The binder covered a mostly helical surface of Csm2, a type III-A CRISPR-associated protein from an unclassified Desulfurobacterium. This surface mixed aromatic and aliphatic side chains with glutamates and lysines, and the binder, a nanobody, met it with all three CDR loops and part of its framework. Every structure and binding effect described here was computed, and nothing was measured.

Target sequence: MSAIEELTGRIKAEKGKKLTQILTDEEILKPGKFADKIASDLELKKKFKTAQLRKVFNKVKEIERAIERGEDYKSKILELYPKLAYSTGRGLMPKNFFKLLTLLLEKAEKNKEDAKMVVKLITAIVAYSKLHGDRG

Starting nanobody: QVQLAESGGGLVQPGGSLRLSCSASGGTSDIVRYGWYRQAPGKQRELVASILTDDDDYTNYADSVKGRFTISRDNVEKRVYLEMNNLKPEDTAVYYCNAVTPDGRYWGQGTQVTVSS

Residues are numbered sequentially along each chain, not by an antibody scheme. All changes were in the nanobody. Each mutant was made from, and compared with, the best design so far, called the reference, which was initially the starting nanobody.

## Mutant 1

The changes were R33K, L52F, T59K and V100I. In CDR1, R33 had lain against target Y81 and formed salt bridges with E106 and E109. In CDR2, L52 had touched target T102 and E106, while T59 hydrogen-bonded to K15. In CDR3, V100 had met target Y81 and P82.

The mutant scored far below the reference. It could not be placed reliably on the target, so no single change could be blamed.

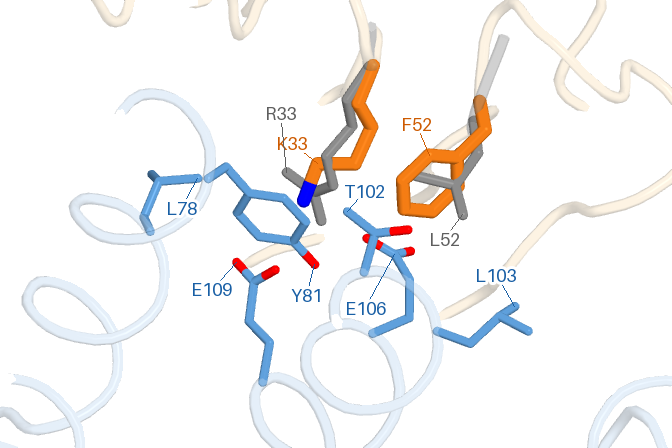
R33K and L52F are overlaid on the reference pose near target Y81, T102, E106 and E109, with old side chains gray, new ones orange and target residues blue. Here and below, any dashes link polar atoms that lie close in one sampled model; a bond that most other predictions lack is treated as absent in the text.

## Mutant 2

D54G, T59I, N98L and P102A came together. D54 had paired with target K12, T59 had bonded to K15, and P102 in CDR3 had rested on A85 and Y86; N98 had no steady partner.

The set was predicted to diminish binding sharply. The nanobody adopted another pose, with A102 against target F57 and the other new residues disengaged. Removing polar links to the lysines may have contributed.

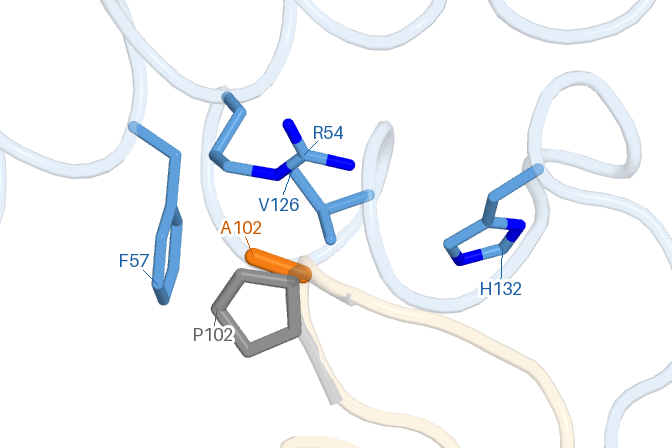
P102A is shown near target F57, with the old binder overlaid on the new pose.

## Mutant 3

R33Y replaced the arginine bridging the target's glutamates, and Y58D replaced a CDR2 ring that had contacted target K12, K15, L103 and E106.

The modelled interface deteriorated severely, leaving no dependable pose. Removing a positive charge and adding a negative one near target E106 was plausibly unfavorable, as was losing the ring's broad contact.

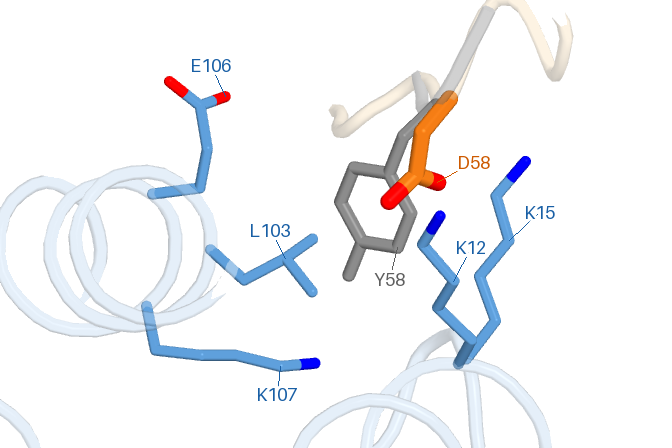
Y58D is overlaid on the reference pose beside target K12, K15, L103 and E106.

## Mutant 4

This mutant combined V32M, R33Y, Y58G and T59Y. V32 in CDR1 had touched target A85 and F98, R33 had engaged the glutamates, and both Y58 and T59 had reached K15.

The combination was predicted to be highly damaging, and its placement was uncertain. Tyrosine lacks arginine's charge and glycine has no side chain, so both loops probably lost support.

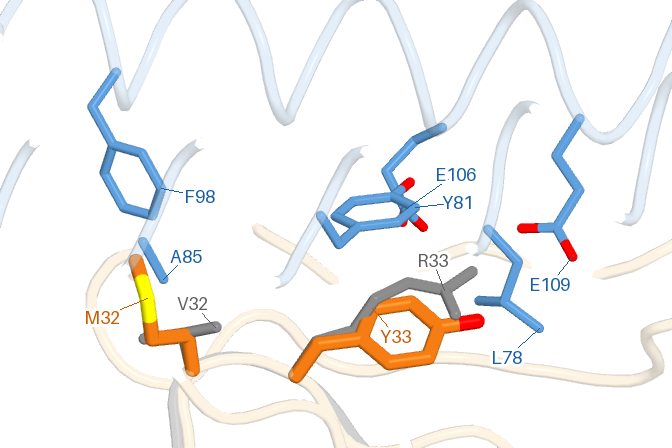
R33Y and V32M are overlaid on the reference pose near target A85, F98, E106 and E109.

## Mutant 5

L52F and D54S both lay in CDR2, where the leucine had met target T102 and E106 and the aspartate had paired with K12.

They were expected to reduce affinity greatly. The nanobody moved elsewhere, F52 settling against target A124 and Y128 and S54 grazing K120. A bulkier ring, a missing charge or both may have disfavored the original site.

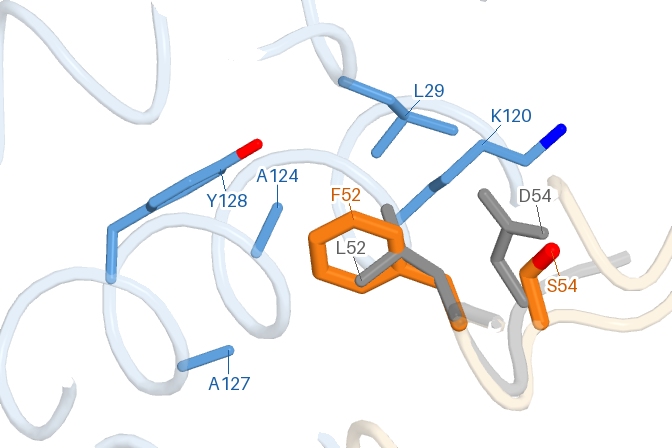
L52F and D54S are shown near target K120, A124 and Y128, with the old binder overlaid on the new pose.

## Mutant 6

Y58N shortened the residue spanning target K12, K15, L103 and E106, while V100I enlarged the one beside target Y81 and P82.

The pair scored far below the reference and gave no trustworthy pose. Losing an aromatic ring seemed a likelier cause than gaining one carbon, although neither change was tested alone.

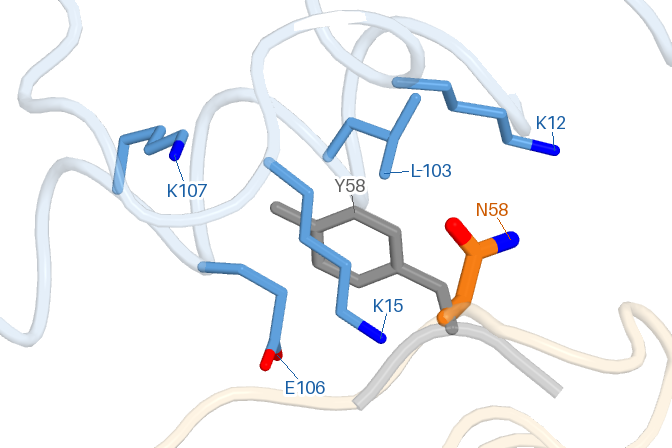
Y58N is overlaid on the reference pose among target K12, K15, L103 and E106.

## Mutant 7

V32I, R33P, D56P and R105N spanned all three loops. V32 had met target A85 and F98, R33 the glutamates, and R105 target L78 and P82; D56 had formed a salt bridge with K12.

Predicted binding diminished steeply, and no clear arrangement emerged. The prolines removed charged side chains and may also have distorted their loops, since proline restricts the backbone.

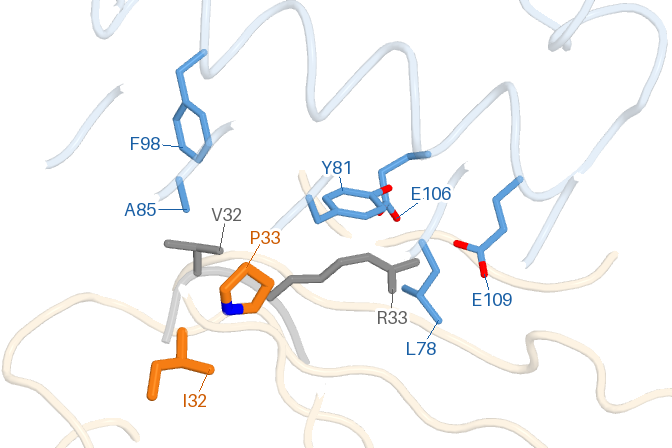
R33P and V32I are overlaid on the reference pose near target A85, F98, E106 and E109.

## Mutant 8

R33I and R105G replaced two arginines, the first facing target Y81, E106 and E109, the second lying along L78 and P82.

The modelled interface deteriorated badly, and new contacts could not be assigned. Isoleucine cannot pair with glutamate, which offered one likely reason; glycine also gave up contact surface.

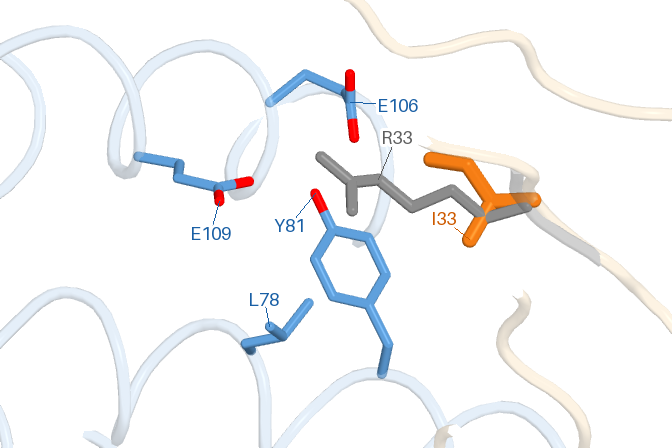
R33I is overlaid on the reference pose beside target Y81, E106 and E109.

## Mutant 9

R33K put a different base opposite target E106 and E109, and G104D replaced a CDR3 glycine that had only grazed target P82.

The changes were predicted to be very damaging, with the pose left unresolved. Lysine may not reproduce the hydrogen bonding of arginine's flat, branched end, but the new aspartate could also have been responsible.

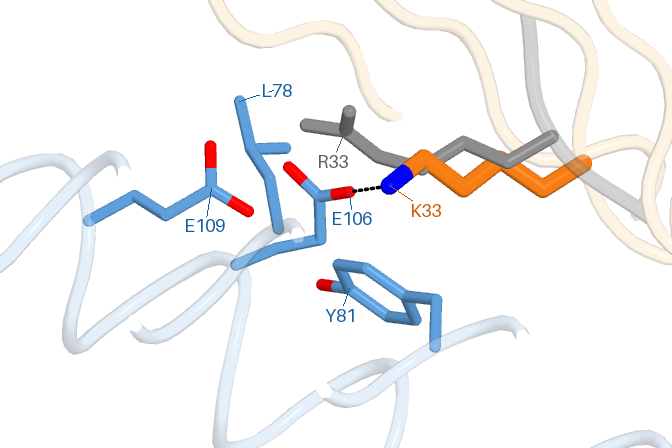
R33K is shown with target L78, Y81, E106 and E109.

## Mutant 10

T101D and P102A altered neighbors in CDR3. T101 had lightly brushed target P82 and A85, and P102 had rested on A85 and Y86.

The pair was predicted to boost binding, and this mutant became the reference. D101 remained peripheral, A102 kept the proline's partners, and the nanobody's R33 gained a hydrogen bond to target Y81. The loop may have settled more favorably, but the contacts did not show which change helped. P102A had also been in mutant 2, a reminder that a poor combination does not condemn each member.

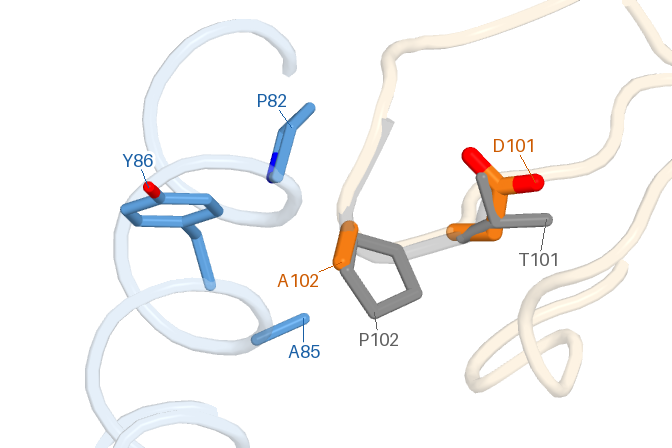
P102A and T101D are shown beside target P82, A85 and Y86.

## Mutant 11

V32Y and D101L were made on the new reference, where V32 had contacted target A85 and F98 and D101 had skimmed P82 and A85.

The mutant scored far below that reference. Y32 kept the same partners and L101 still grazed target P82, so the contacts explained little. The tyrosine might have been too bulky, or the aspartate useful to its loop.

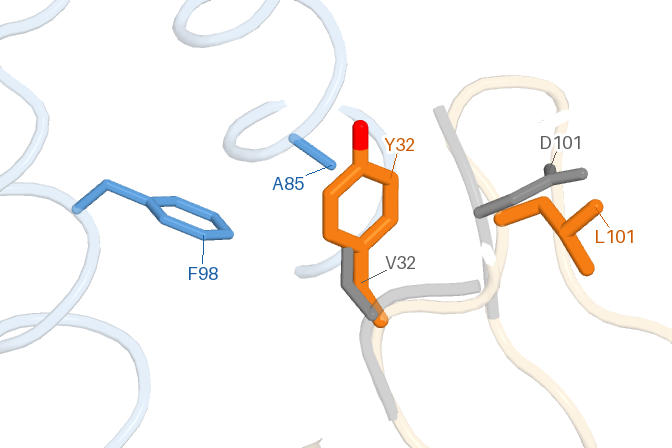
V32Y and D101L are shown with target A85 and F98.

## Mutant 12

R33M replaced the arginine bonded to target Y81, E106 and E109, and G104L added a side chain where glycine had brushed P82.

Affinity was expected to fall greatly, and the complex could not be modelled with confidence. Methionine is long but uncharged, so lost salt bridges were a plausible cause, alongside lost glycine flexibility.

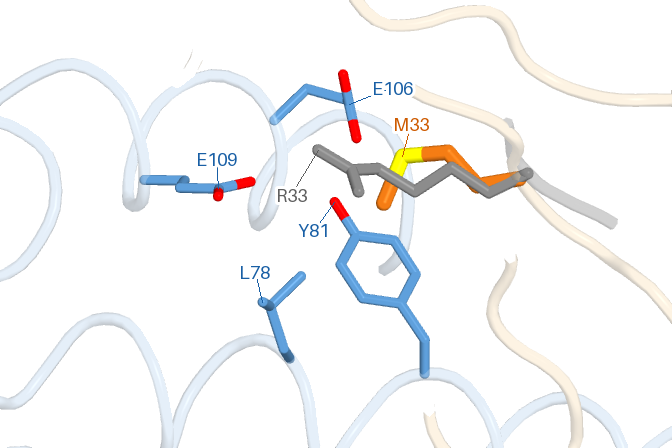
R33M is overlaid on the reference pose near target Y81, E106 and E109.

## Mutant 13

The changes were V32S, V100W, D101L and R105W. V32 had met target A85 and F98, V100 had met Y81 and P82, and D101 had skimmed P82 and A85. In this reference, R105 touched target L78 and paired with E79.

The modelled interface deteriorated drastically, with no settled placement. Two tryptophans may have crowded CDR3 against the helix, while serine offered less nonpolar surface.

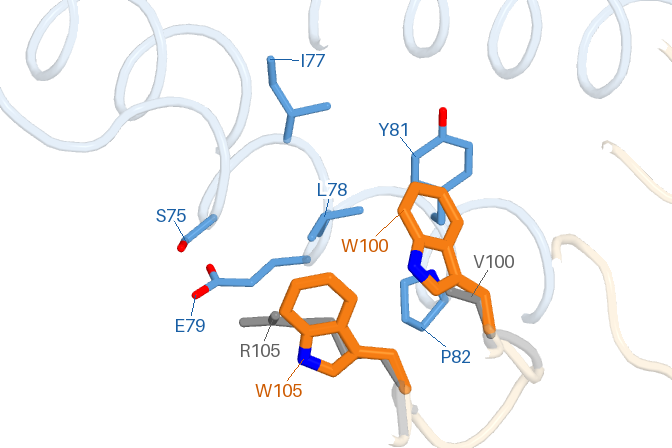
V100W and R105W are overlaid on the reference pose beside target L78, E79, Y81 and P82.

## Mutant 14

D55M replaced a CDR2 aspartate paired with target K99, and G104F replaced the glycine near target P82.

Together they were predicted to diminish binding severely. Without a reliable pose, the cost of the missing charge could not be separated from that of a large ring in CDR3.

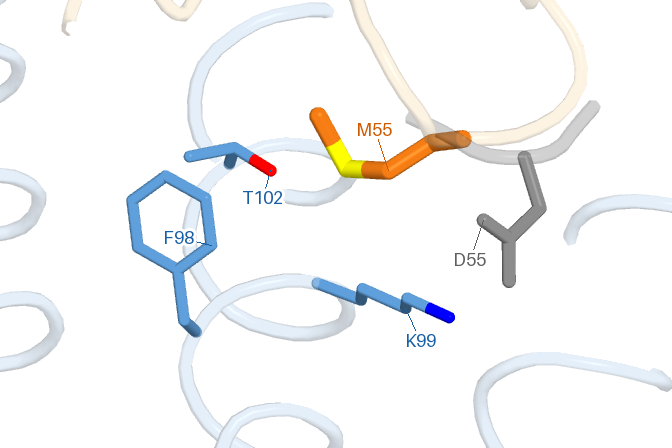
D55M is overlaid on the reference pose near target F98, K99 and T102.

## Mutant 15

S50Q and T59S altered CDR2 residues that had hydrogen-bonded to target E106 and K15, respectively.

This mutant scored far below the reference, and its position was uncertain. Because T59S preserved a hydroxyl, suspicion fell more on glutamine, perhaps too long for the space beside target E106.

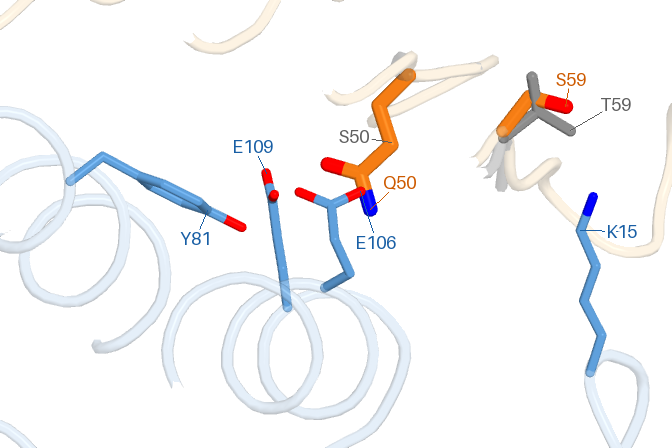
S50Q and T59S are overlaid on the reference pose with target K15 and E106.

## Mutant 16

Y58K replaced the ring lying against target K12, K15, L103 and E106, and G104H replaced the glycine bordering P82.

The pair was predicted to be strongly damaging, and no credible pose resulted. The target's lysines may have repelled the new one, though every replacement at 58 so far had also removed the ring.

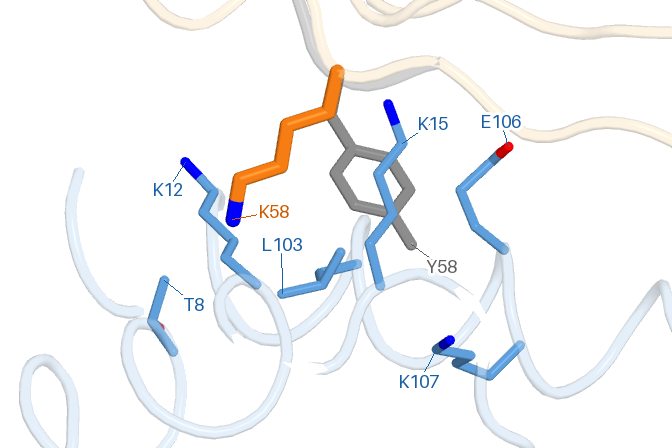
Y58K is overlaid on the reference pose among target K12, K15, L103 and E106.

## Mutant 17

V32I, D54W, V100I and R105Q came together. V32 had touched target A85 and F98, V100 had touched Y81 and P82, and R105 had engaged L78 and E79. In this reference, D54 had no steady partner.

The set was expected to enhance affinity, and the mutant became the reference. W54 lay against target K12, K99 and L103, I32 added Y81 to its partners, and I100 kept Y81 and P82. Q105 made only glancing contacts, while the bond from R33 to target Y81 and the salt bridge from D55 to target K99 disappeared.

Added nonpolar contact probably outweighed those losses, since tryptophan can cover both leucine and the hydrocarbon stems of lysines. No change could be credited alone.

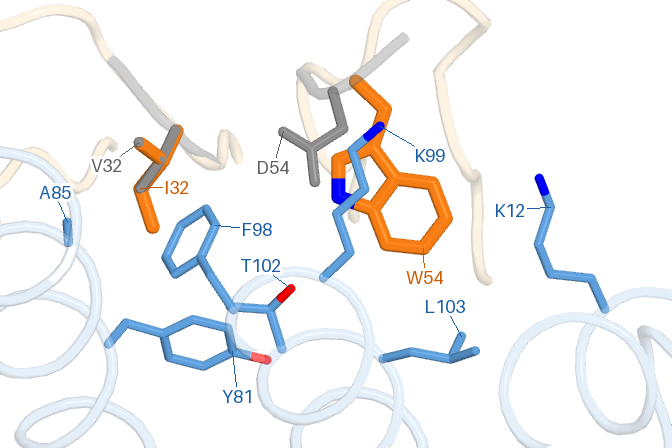
V32I and D54W are shown with target K12, Y81, A85, F98, K99 and L103.

## Mutant 18

This mutant carried I32Y, L52F, Y58W and D103G. I32 had contacted target Y81, A85 and F98; L52 had met T102 and E106; and Y58 had met K12, K15 and L103. The nanobody's D103 had no steady partner.

The modelled interface deteriorated greatly. Y32 lost target Y81, F52 lost E106, W58 exchanged K15 for K99, and G103 stayed unengaged. W54 traded target K12 and L103 for F98, and D56 lost its salt bridge to K12. New hydrogen bonds from N60 to target E106 and from Q105 to the backbone of target L78 did not compensate. The larger rings may have pushed their neighbors out of place.

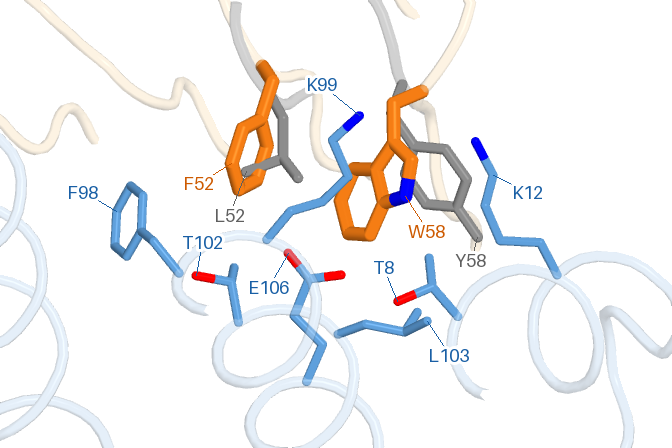
Y58W and L52F are shown near target K12, K99, T102 and L103, with the old binder overlaid on the new pose.

## The resulting design

Mutant 17 was the best overall and scored far above the starting nanobody, with a confidently predicted interface. It carried T101D and P102A from mutant 10, plus V32I, D54W, V100I and R105Q.

Final nanobody: QVQLAESGGGLVQPGGSLRLSCSASGGTSDIIRYGWYRQAPGKQRELVASILTWDDDYTNYADSVKGRFTISRDNVEKRVYLEMNNLKPEDTAVYYCNAIDADGQYWGQGTQVTVSS

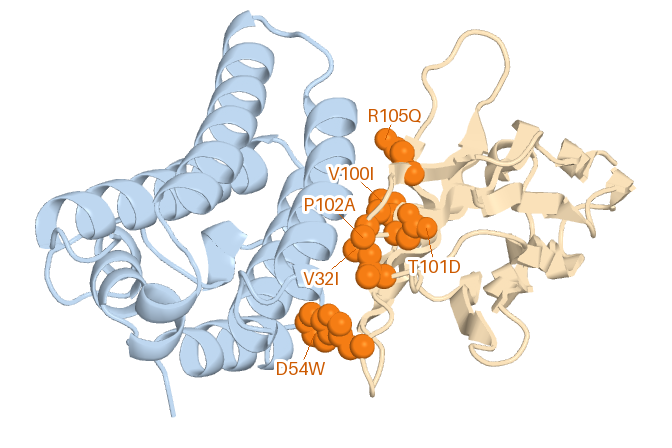
The whole final complex is shown with the target pale blue, the binder pale orange and side chains that differ from the start as orange spheres.

The predictions favored a polar network around target E106 and E109, supplied by the nanobody's R33 and S50 and its framework residues Y37 and N60. Acidic D56 and D63 paired with target K12 and K110, and T59 hydrogen-bonded to K15. Modest nonpolar side chains, I32, I100 and A102, suited the target patch of Y81, P82, A85, Y86 and F98, while L52 fitted against T102 and E106. Aromatic W54 and Y58 suited target L103 and the surrounding lysines.

Because changes always came in groups, the warnings remained inferences. The predictions disfavored every mutant that replaced the nanobody's R33, even with lysine, or its Y58, even with tryptophan, as well as those that altered T59 or G104, put tyrosine at 32 or put phenylalanine at 52. They favored keeping the polar network, enlarging existing nonpolar contacts only slightly, and placing a large ring where a side chain had been idle.